# Recognition of a CENP-V/GFA domain-containing protein by a minibinder

The target is a CENP-V/GFA domain-containing protein from Aspergillus.

Target sequence: MSTSSTSTNQPSQTSDTNRSSDPFVVQGTCYCQRTTYTTTAPLYGLTYCYCRMCRLLHGAPFAAFTNVESSHFHWARSDRLVEINLSQYATRTICGDCHSPMTMVYHAKSHEVGIVAVTVDERNSKGKVPETVGEHIFLESKPAWFVIPEDGGERSMGILERMRGVVPEGL

Starting binder sequence: MLTPEEMKELYEKDPSKLAEILAKDPEFRKQFSEEKLKKLFEIYEDAQGQPKDSEHYMVFQLALQIFLEKWIAYLESQ

Structure prediction before any mutation:
Amino acid sequence: MSTSSTSTNQPSQTSDTNRSSDPFVVQGTCYCQRTTYTTTAPLYGLTYCYCRMCRLLHGAPFAAFTNVESSHFHWARSDRLVEINLSQYATRTICGDCHSPMTMVYHAKSHEVGIVAVTVDERNSKGKVPETVGEHIFLESKPAWFVIPEDGGERSMGILERMRGVVPEGL
Amino acid sequence: MLTPEEMKELYEKDPSKLAEILAKDPEFRKQFSEEKLKKLFEIYEDAQGQPKDSEHYMVFQLALQIFLEKWIAYLESQ
Repeated sequence: MSTSSTSTNQPSQTSDTNRSSDPFVVQGTCYCQRTTYTTTAPLYGLTYCYCRMCRLLHGAPFAAFTNVESSHFHWARSDRLVEINLSQYATRTICGDCHSPMTMVYHAKSHEVGIVAVTVDERNSKGKVPETVGEHIFLESKPAWFVIPEDGGERSMGILERMRGVVPEGL
Repeated sequence: MLTPEEMKELYEKDPSKLAEILAKDPEFRKQFSEEKLKKLFEIYEDAQGQPKDSEHYMVFQLALQIFLEKWIAYLESQ
């Protein structure tokens, strides 16, 4: 009995590691599915931000972000993608058709992409949004009508020390 | 002349006013390169007129905090 497992098979191909054509860890989509992305690494972190910009841009009492290393984030369909620069410090993206918010990248922390957590298509992904909220930030701006979940996440009225990395380099 | 404690209090109450005071303080300005000071005060200007919970204001507060910590550490070392 030959061991069929080794002599044939370890594929000599590297196709299963190609970022553009290989299996992804996560995929995500806007509502209308015209703007989509994949990742080739797990997502990390989960932050709820209650600042005014996040609440208004996301139409909600907060925005939820998770992260991935930029080198592992890939737009798959982006011909309807719109970049929004409401300050010189960050670029946000939306789908130009359905207006779903998709990502946020601080220019000074461009090694990571902030993914709008609800865009992650967990049903069709190997990875998922982290199940534990790490932090709630800008709680001083939380709408009075919203009650914060009891989820064990760190609670901060304002910004956290680790947000100092969003300040432009050279200071 | 503000003490470190007074500066910390003013930072919490009115960081824009603290930045304006420091902008005119020759000893503060000597501690930082002109390039760094230019960047700080451009960030300050971008934040003026913006809500305190805006991205502009957040970046200003963080940038000012970095400078204030270094300035206070210098003053306390004298």

Every structure and binding outcome here is computed, not measured.

## The binder's helices and connecting loop

In the K36V/V59E/L62H mutant, predicted recognition of the target is far poorer than in the parent sequence, the best design so far. In the parent, binder K36 rests on target L171, V59 on target Y89, and L62 among target I159, M163, R164 and V167. The mutant cannot be placed reliably, perhaps because two nonpolar contact residues become polar.

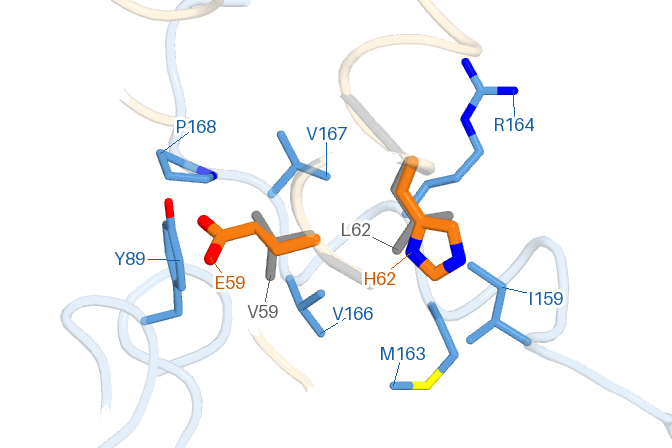
L62H and V59E are laid onto the parent's pose, with old side chains gray, new ones orange, and target residues, including Y89, I159 and M163, blue. In every panel, a dashed line is a polar contact in that particular model; some don't hold up in repeat predictions, and the text doesn't count them.

Carrying L40H, D53A and M58W, the binder is expected to attach much less firmly. In the parent, L40 only grazes target L171, but D53 hydrogen-bonds to target S141 and the R52 backbone, and M58 lies against target Y106, F138 and I159. Alanine cannot make those bonds and tryptophan may be too bulky, though no dependable pose emerges to show this.

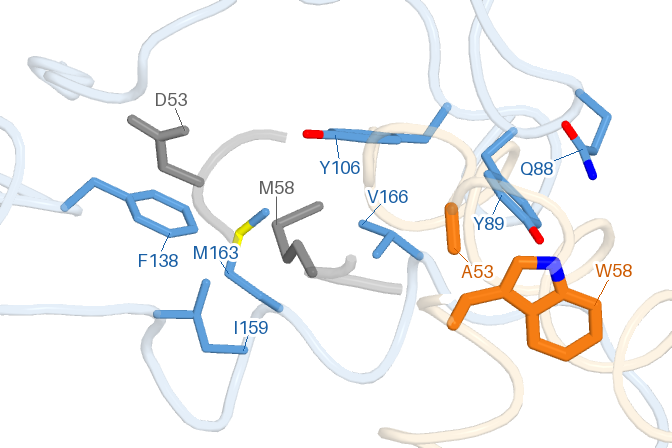
M58W and D53A are laid onto the parent's pose, with target Y106, F138 and I159.

Against the target, the I43M/E55D mutant is predicted to perform better than the parent sequence, and both mutations are carried forward. Binder M43 keeps isoleucine's contact with target P168 and also reaches L171. The shorter D55 gives up target M53 and a salt bridge to R92, but keeps its hydrogen bond to S87 and settles against that residue. Either mutation could supply the gain.

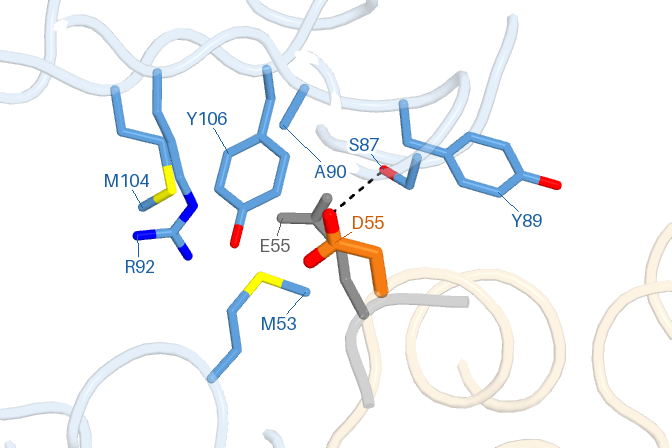
E55D is shown with target M53, S87 and R92.

## The target's patch from I159 to V167

With L62I and E69K, modelled recognition is far poorer than in the parent sequence. Binder I62 trades target M163 for V167, while K69 forms a salt bridge with target E161 in place of R164. Binder Q65 also lets go of R164, so losses around that arginine may outweigh the new charge pair.

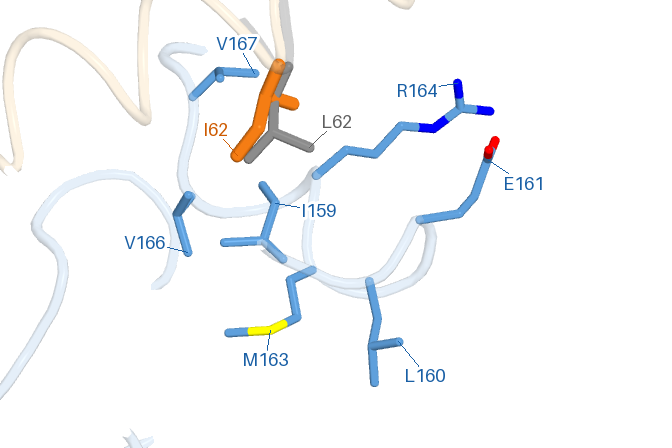
L62I is shown with target I159, M163, R164 and V167.

Carrying D53Y and L62M, the binder is predicted to hold far less firmly. No reliable pose replaces the parent's, in which binder D53 nestles against target C51 and F138, and L62 against target I159, M163 and R164. Methionine stays nonpolar but changes shape, while tyrosine may crowd the loop.

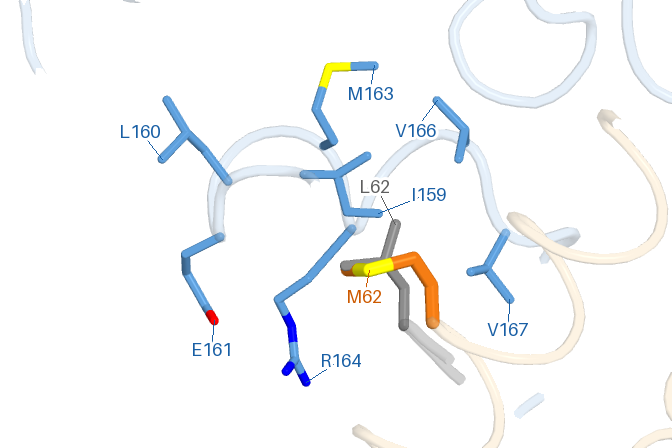
L62M is shown with target I159, M163 and R164.

The D53W/L62M/K70Y mutant performs far worse than the parent sequence in the prediction. Binder K70 had only brushed target L171, so the larger disturbance plausibly lies at 53 or 62. The pose is too uncertain to tell.

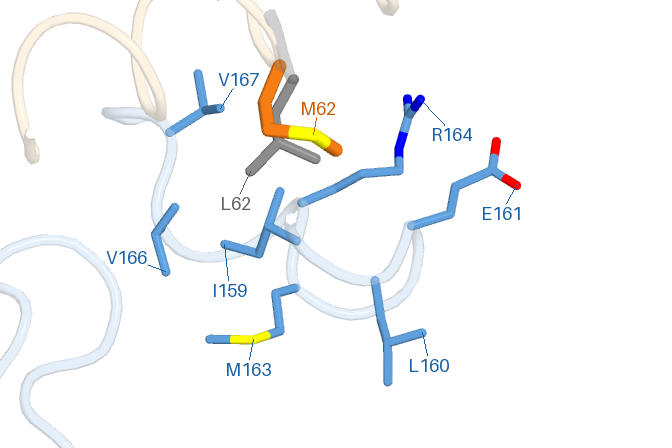
L62M appears beside target I159, M163 and V167.

In the I66D mutant, predicted recognition is poorer than in the parent sequence. Binder I66 lies against target R164, and aspartate replaces that packing with a salt bridge. Arginine has a hydrocarbon stem as well as a charged tip, and nonpolar contact seems the more useful here.

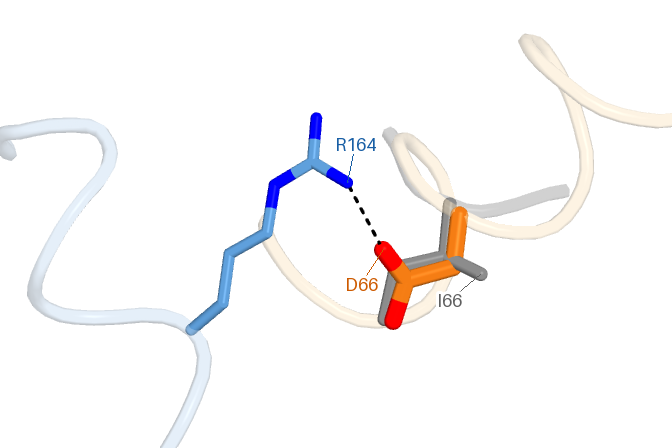
I66D is shown with target R164.

## The target's S87 loop and the surfaces around F138 and R164

Carrying H56E, the binder is expected to attach more firmly, and the mutation joins the parent sequence. Binder H56, early in the fifth helix, touched target S87 and Y89 and hydrogen-bonded to Q88, whereas glutamate merely skims S87 and Y89. These contacts do not explain the gain.

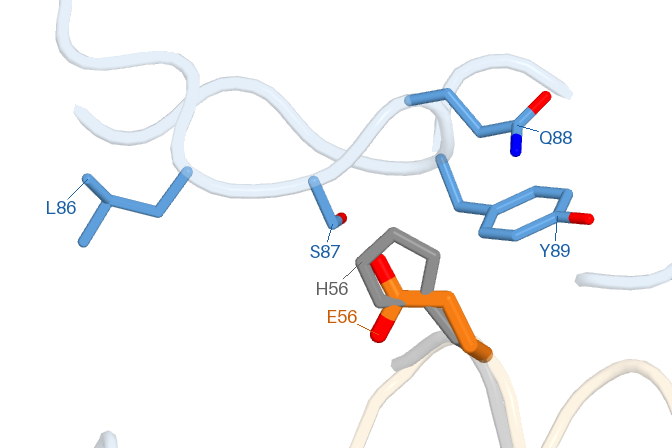
H56E is shown with target S87, Q88 and Y89.

Against the target, the D55T/L62E mutant is computed to fare far worse than the parent sequence. It finds no convincing pose. The mutations remove the aspartate bonded to target S87 and put a charge where leucine met target I159 and M163. Stripping water from a carboxylate there would probably be costly.

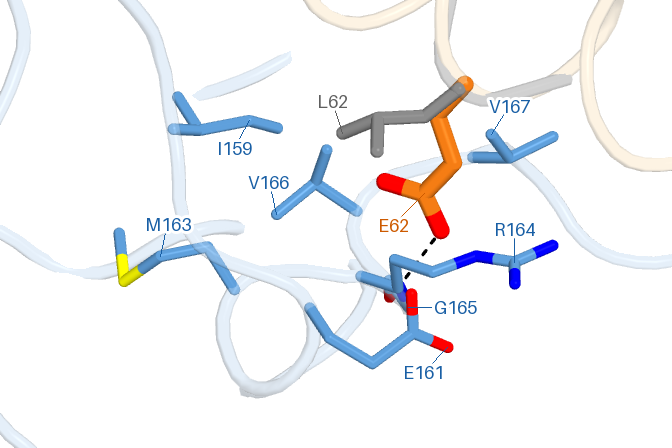
L62E is shown with target I159, M163 and R164.

With D53F, M58V and F67V, predicted recognition falls far below that of the parent sequence. Binder F53 touches target C51, R52, M53 and F138 but loses aspartate's hydrogen bonds. V58 no longer reaches target Y106 or M163, and V67 hardly meets target L171. Lost polar bonds and thinner packing may both contribute.

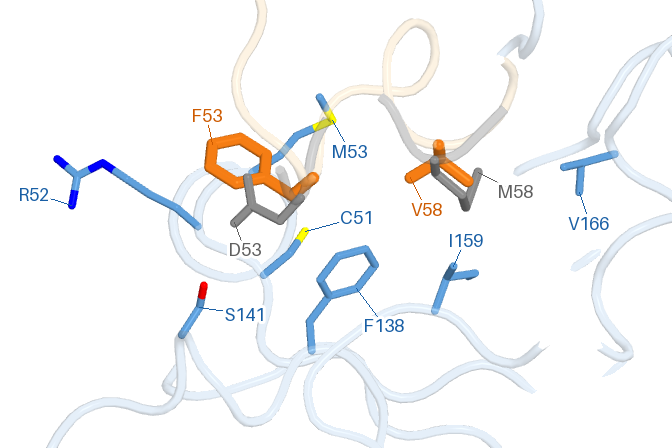
D53F and M58V are shown with target C51, R52, F138 and I159.

Carrying E69D, the binder is predicted to attach about as firmly as before, and the parent sequence stays. Either acid forms a salt bridge with target R164 while lying near the like-charged E161, suggesting that side-chain length matters little here.

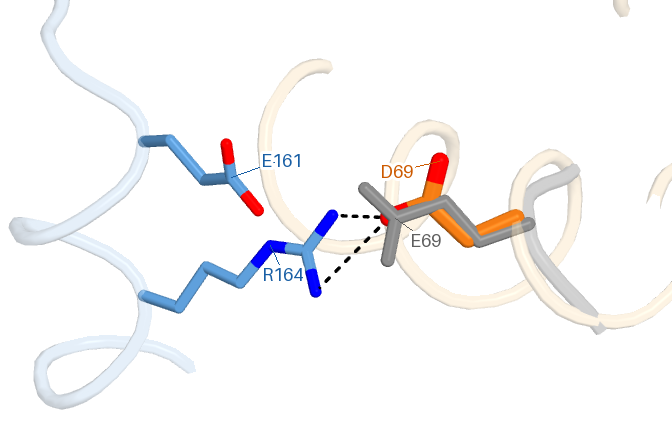
E69D is shown with target E161 and R164.

The D53Q/L62D mutant is modelled as performing far worse than the parent sequence. Glutamine lengthens and neutralizes the binder's loop residue, and aspartate puts a charge in leucine's largely nonpolar site. Either could be responsible, as the mutant has no trustworthy placement.

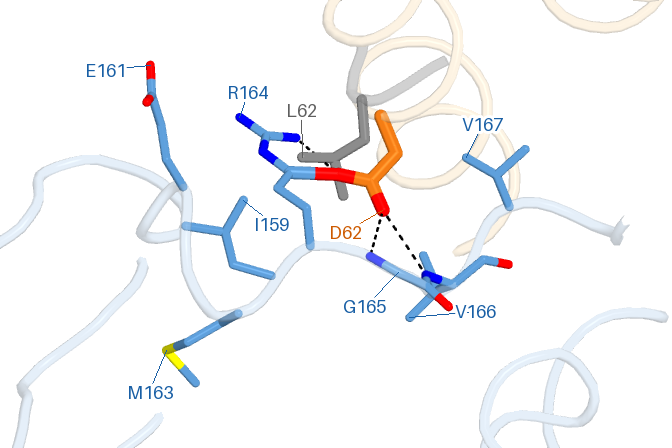
L62D is shown with target I159, M163 and R164.

## The target's C-terminal tail and the flanks of the site

In the Y11W/K36H/K52L mutant, computed recognition is poorer than in the parent sequence. Binder W11, in the first helix, now leans on target I159, H36 adds a hydrogen bond to the target's G170 backbone, and position 52 still only grazes target F138. Meanwhile, binder M58 loses target M163 and Q65 loses target R164, which may outweigh the additions.

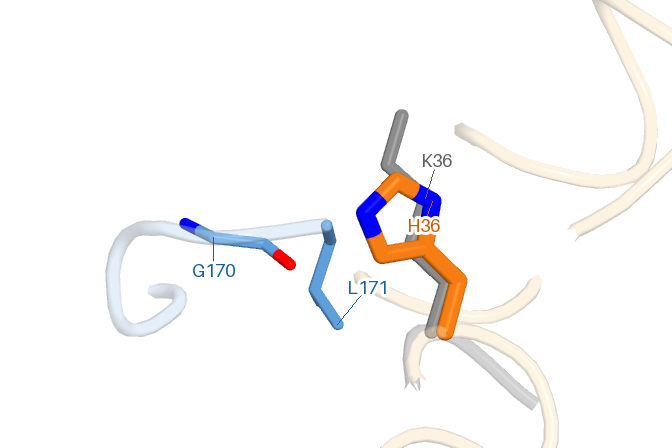
K36H is shown with target G170 and L171.

Carrying D53E, E56H and Q65L, the binder is expected to attach much less firmly. Binder E53 keeps the hydrogen bonds to target R52 and S141, H56 regains target Q88, and L65 leaves target R164 for E161. Undoing the favorable H56E and setting leucine beside an acid may both cost something, so the loss cannot be pinned on D53E.

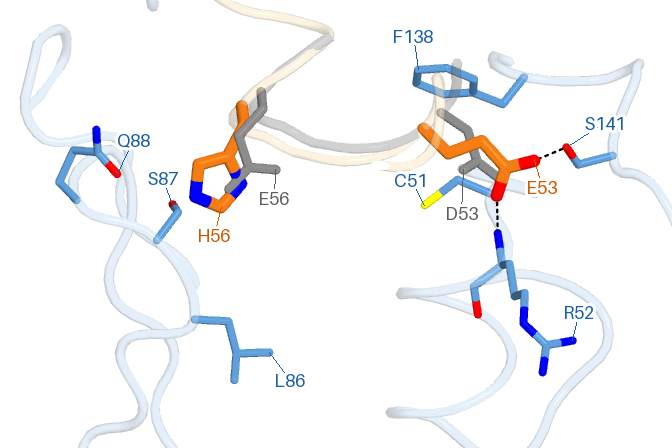
D53E and E56H are shown with target R52, S87, Q88 and S141.

Against the target, the K39Y/V59Q/Q61I mutant is predicted to do far worse than the parent sequence. The original residues contact target L171, Y89 and I159, respectively, and the mutant's pose is unresolved. As with V59E, a polar side chain facing the Y89 ring is a possible cause.

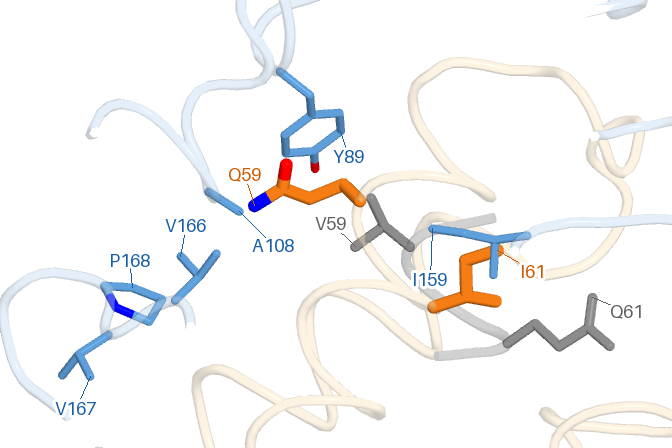
V59Q and Q61I are shown with target Y89 and I159.

## The binder's fifth helix along target R164

In the Q65G mutant, predicted recognition roughly equals that of the parent sequence, which is retained. Glutamine's packing and hydrogen bond with target R164 give way to a bond from the binder's backbone, which may compensate. Binder K70 also loses its hydrogen bond to the target's L171 backbone.

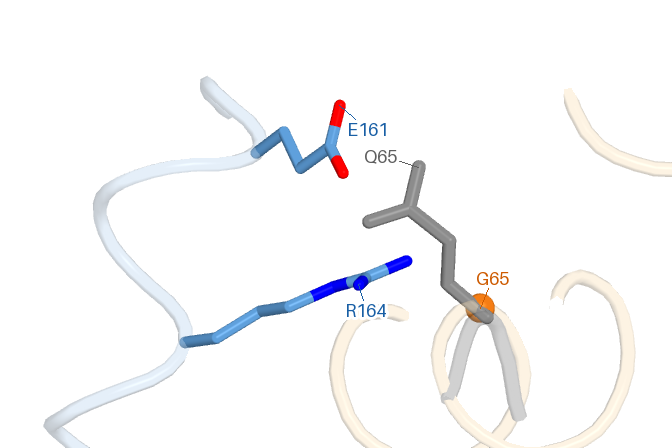
Q65G is shown with target E161 and R164.

Carrying L62S and K70Q, the binder is predicted to hold far less firmly. The small, polar S62 scarcely reaches target I159, M163 and R164, and Q70 loses lysine's bond to target L171. Binder M58, Q61 and Q65 also shed contacts, suggesting a wider loosening along the helix.

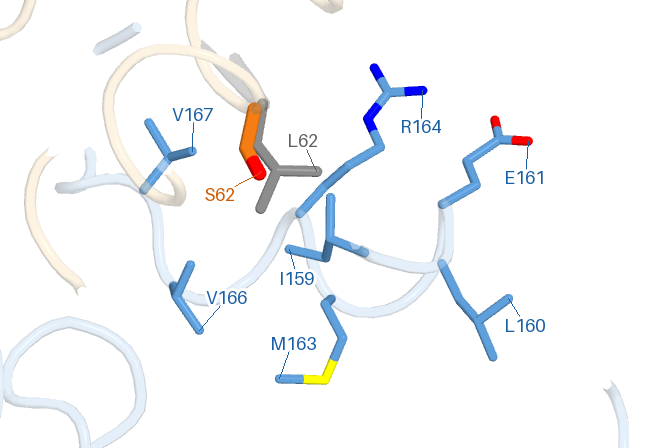
L62S is shown with target I159, M163 and R164.

The Q65G/F67I/E69D mutant is computed to perform better than the parent sequence, and all three mutations are kept. The binder's G65 backbone and D69 carboxylate both engage target R164, while I67 maintains contact with target L171. Binder A63 and I66 now meet target V167, and K39 exchanges target L171 for a hydrogen bond to the E169 backbone. Since Q65G and E69D were each about neutral alone, the gain may come from F67I or from the combination, perhaps through closer seating of the helix.

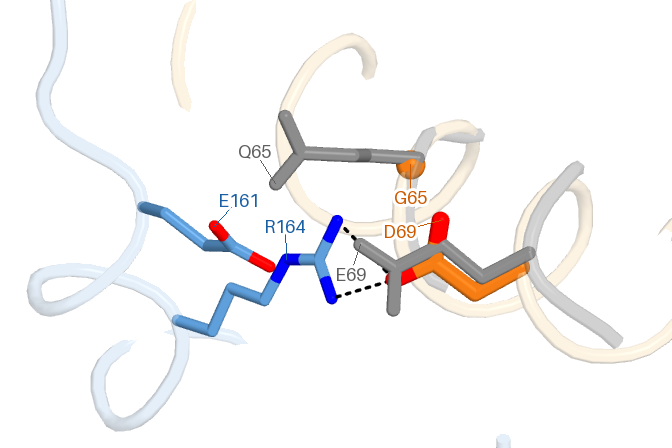
E69D and Q65G are shown with target E161 and R164.

## The whole interface

The best design overall carries I43M, E55D, H56E, Q65G, F67I and E69D. It is predicted to bind far better than the starting design, and its interface is modelled with confidence.

Final binder sequence: MLTPEEMKELYEKDPSKLAEILAKDPEFRKQFSEEKLKKLFEMYEDAQGQPKDSDEYMVFQLALGIILDKWIAYLESQ

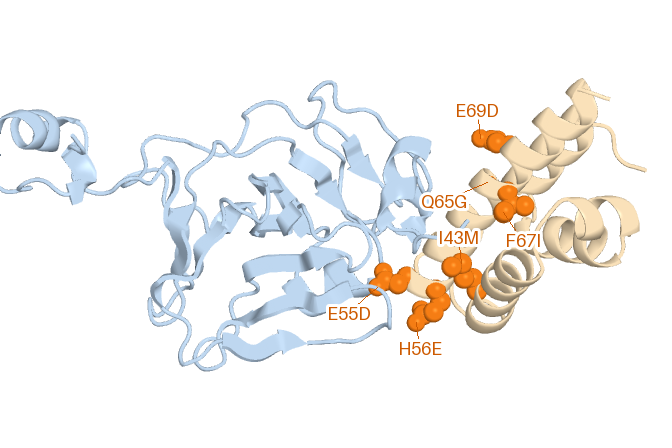
The final complex shows the target in pale blue and the binder in pale orange, with side chains that differ from the start as orange spheres.

The predictions favor a nonpolar face on the binder's fifth helix: M58 against target Y106, F138, I159 and M163, V59 against target Y89, L62 against target I159, M163 and R164, and I66 against target R164 and V167. Binder M43 and I67 extend this packing to L171 in the target's tail.

Around that face, they favor short acids: binder D53 bonding to target S141 and the R52 backbone, D55 to target S87, and D69 to target R164, although glutamate serves about equally at 69. Binder position 56 does better with glutamate than histidine, and position 65 tolerates glycine.

The predictions argue against aspartate at binder position 66. They also caution against replacing L62 or D53, or making V59 polar: every such mutant fares far worse, though each carries other mutations too. An added salt bridge or hydrogen bond does not ensure better predicted binding, particularly when nonpolar packing is lost with it.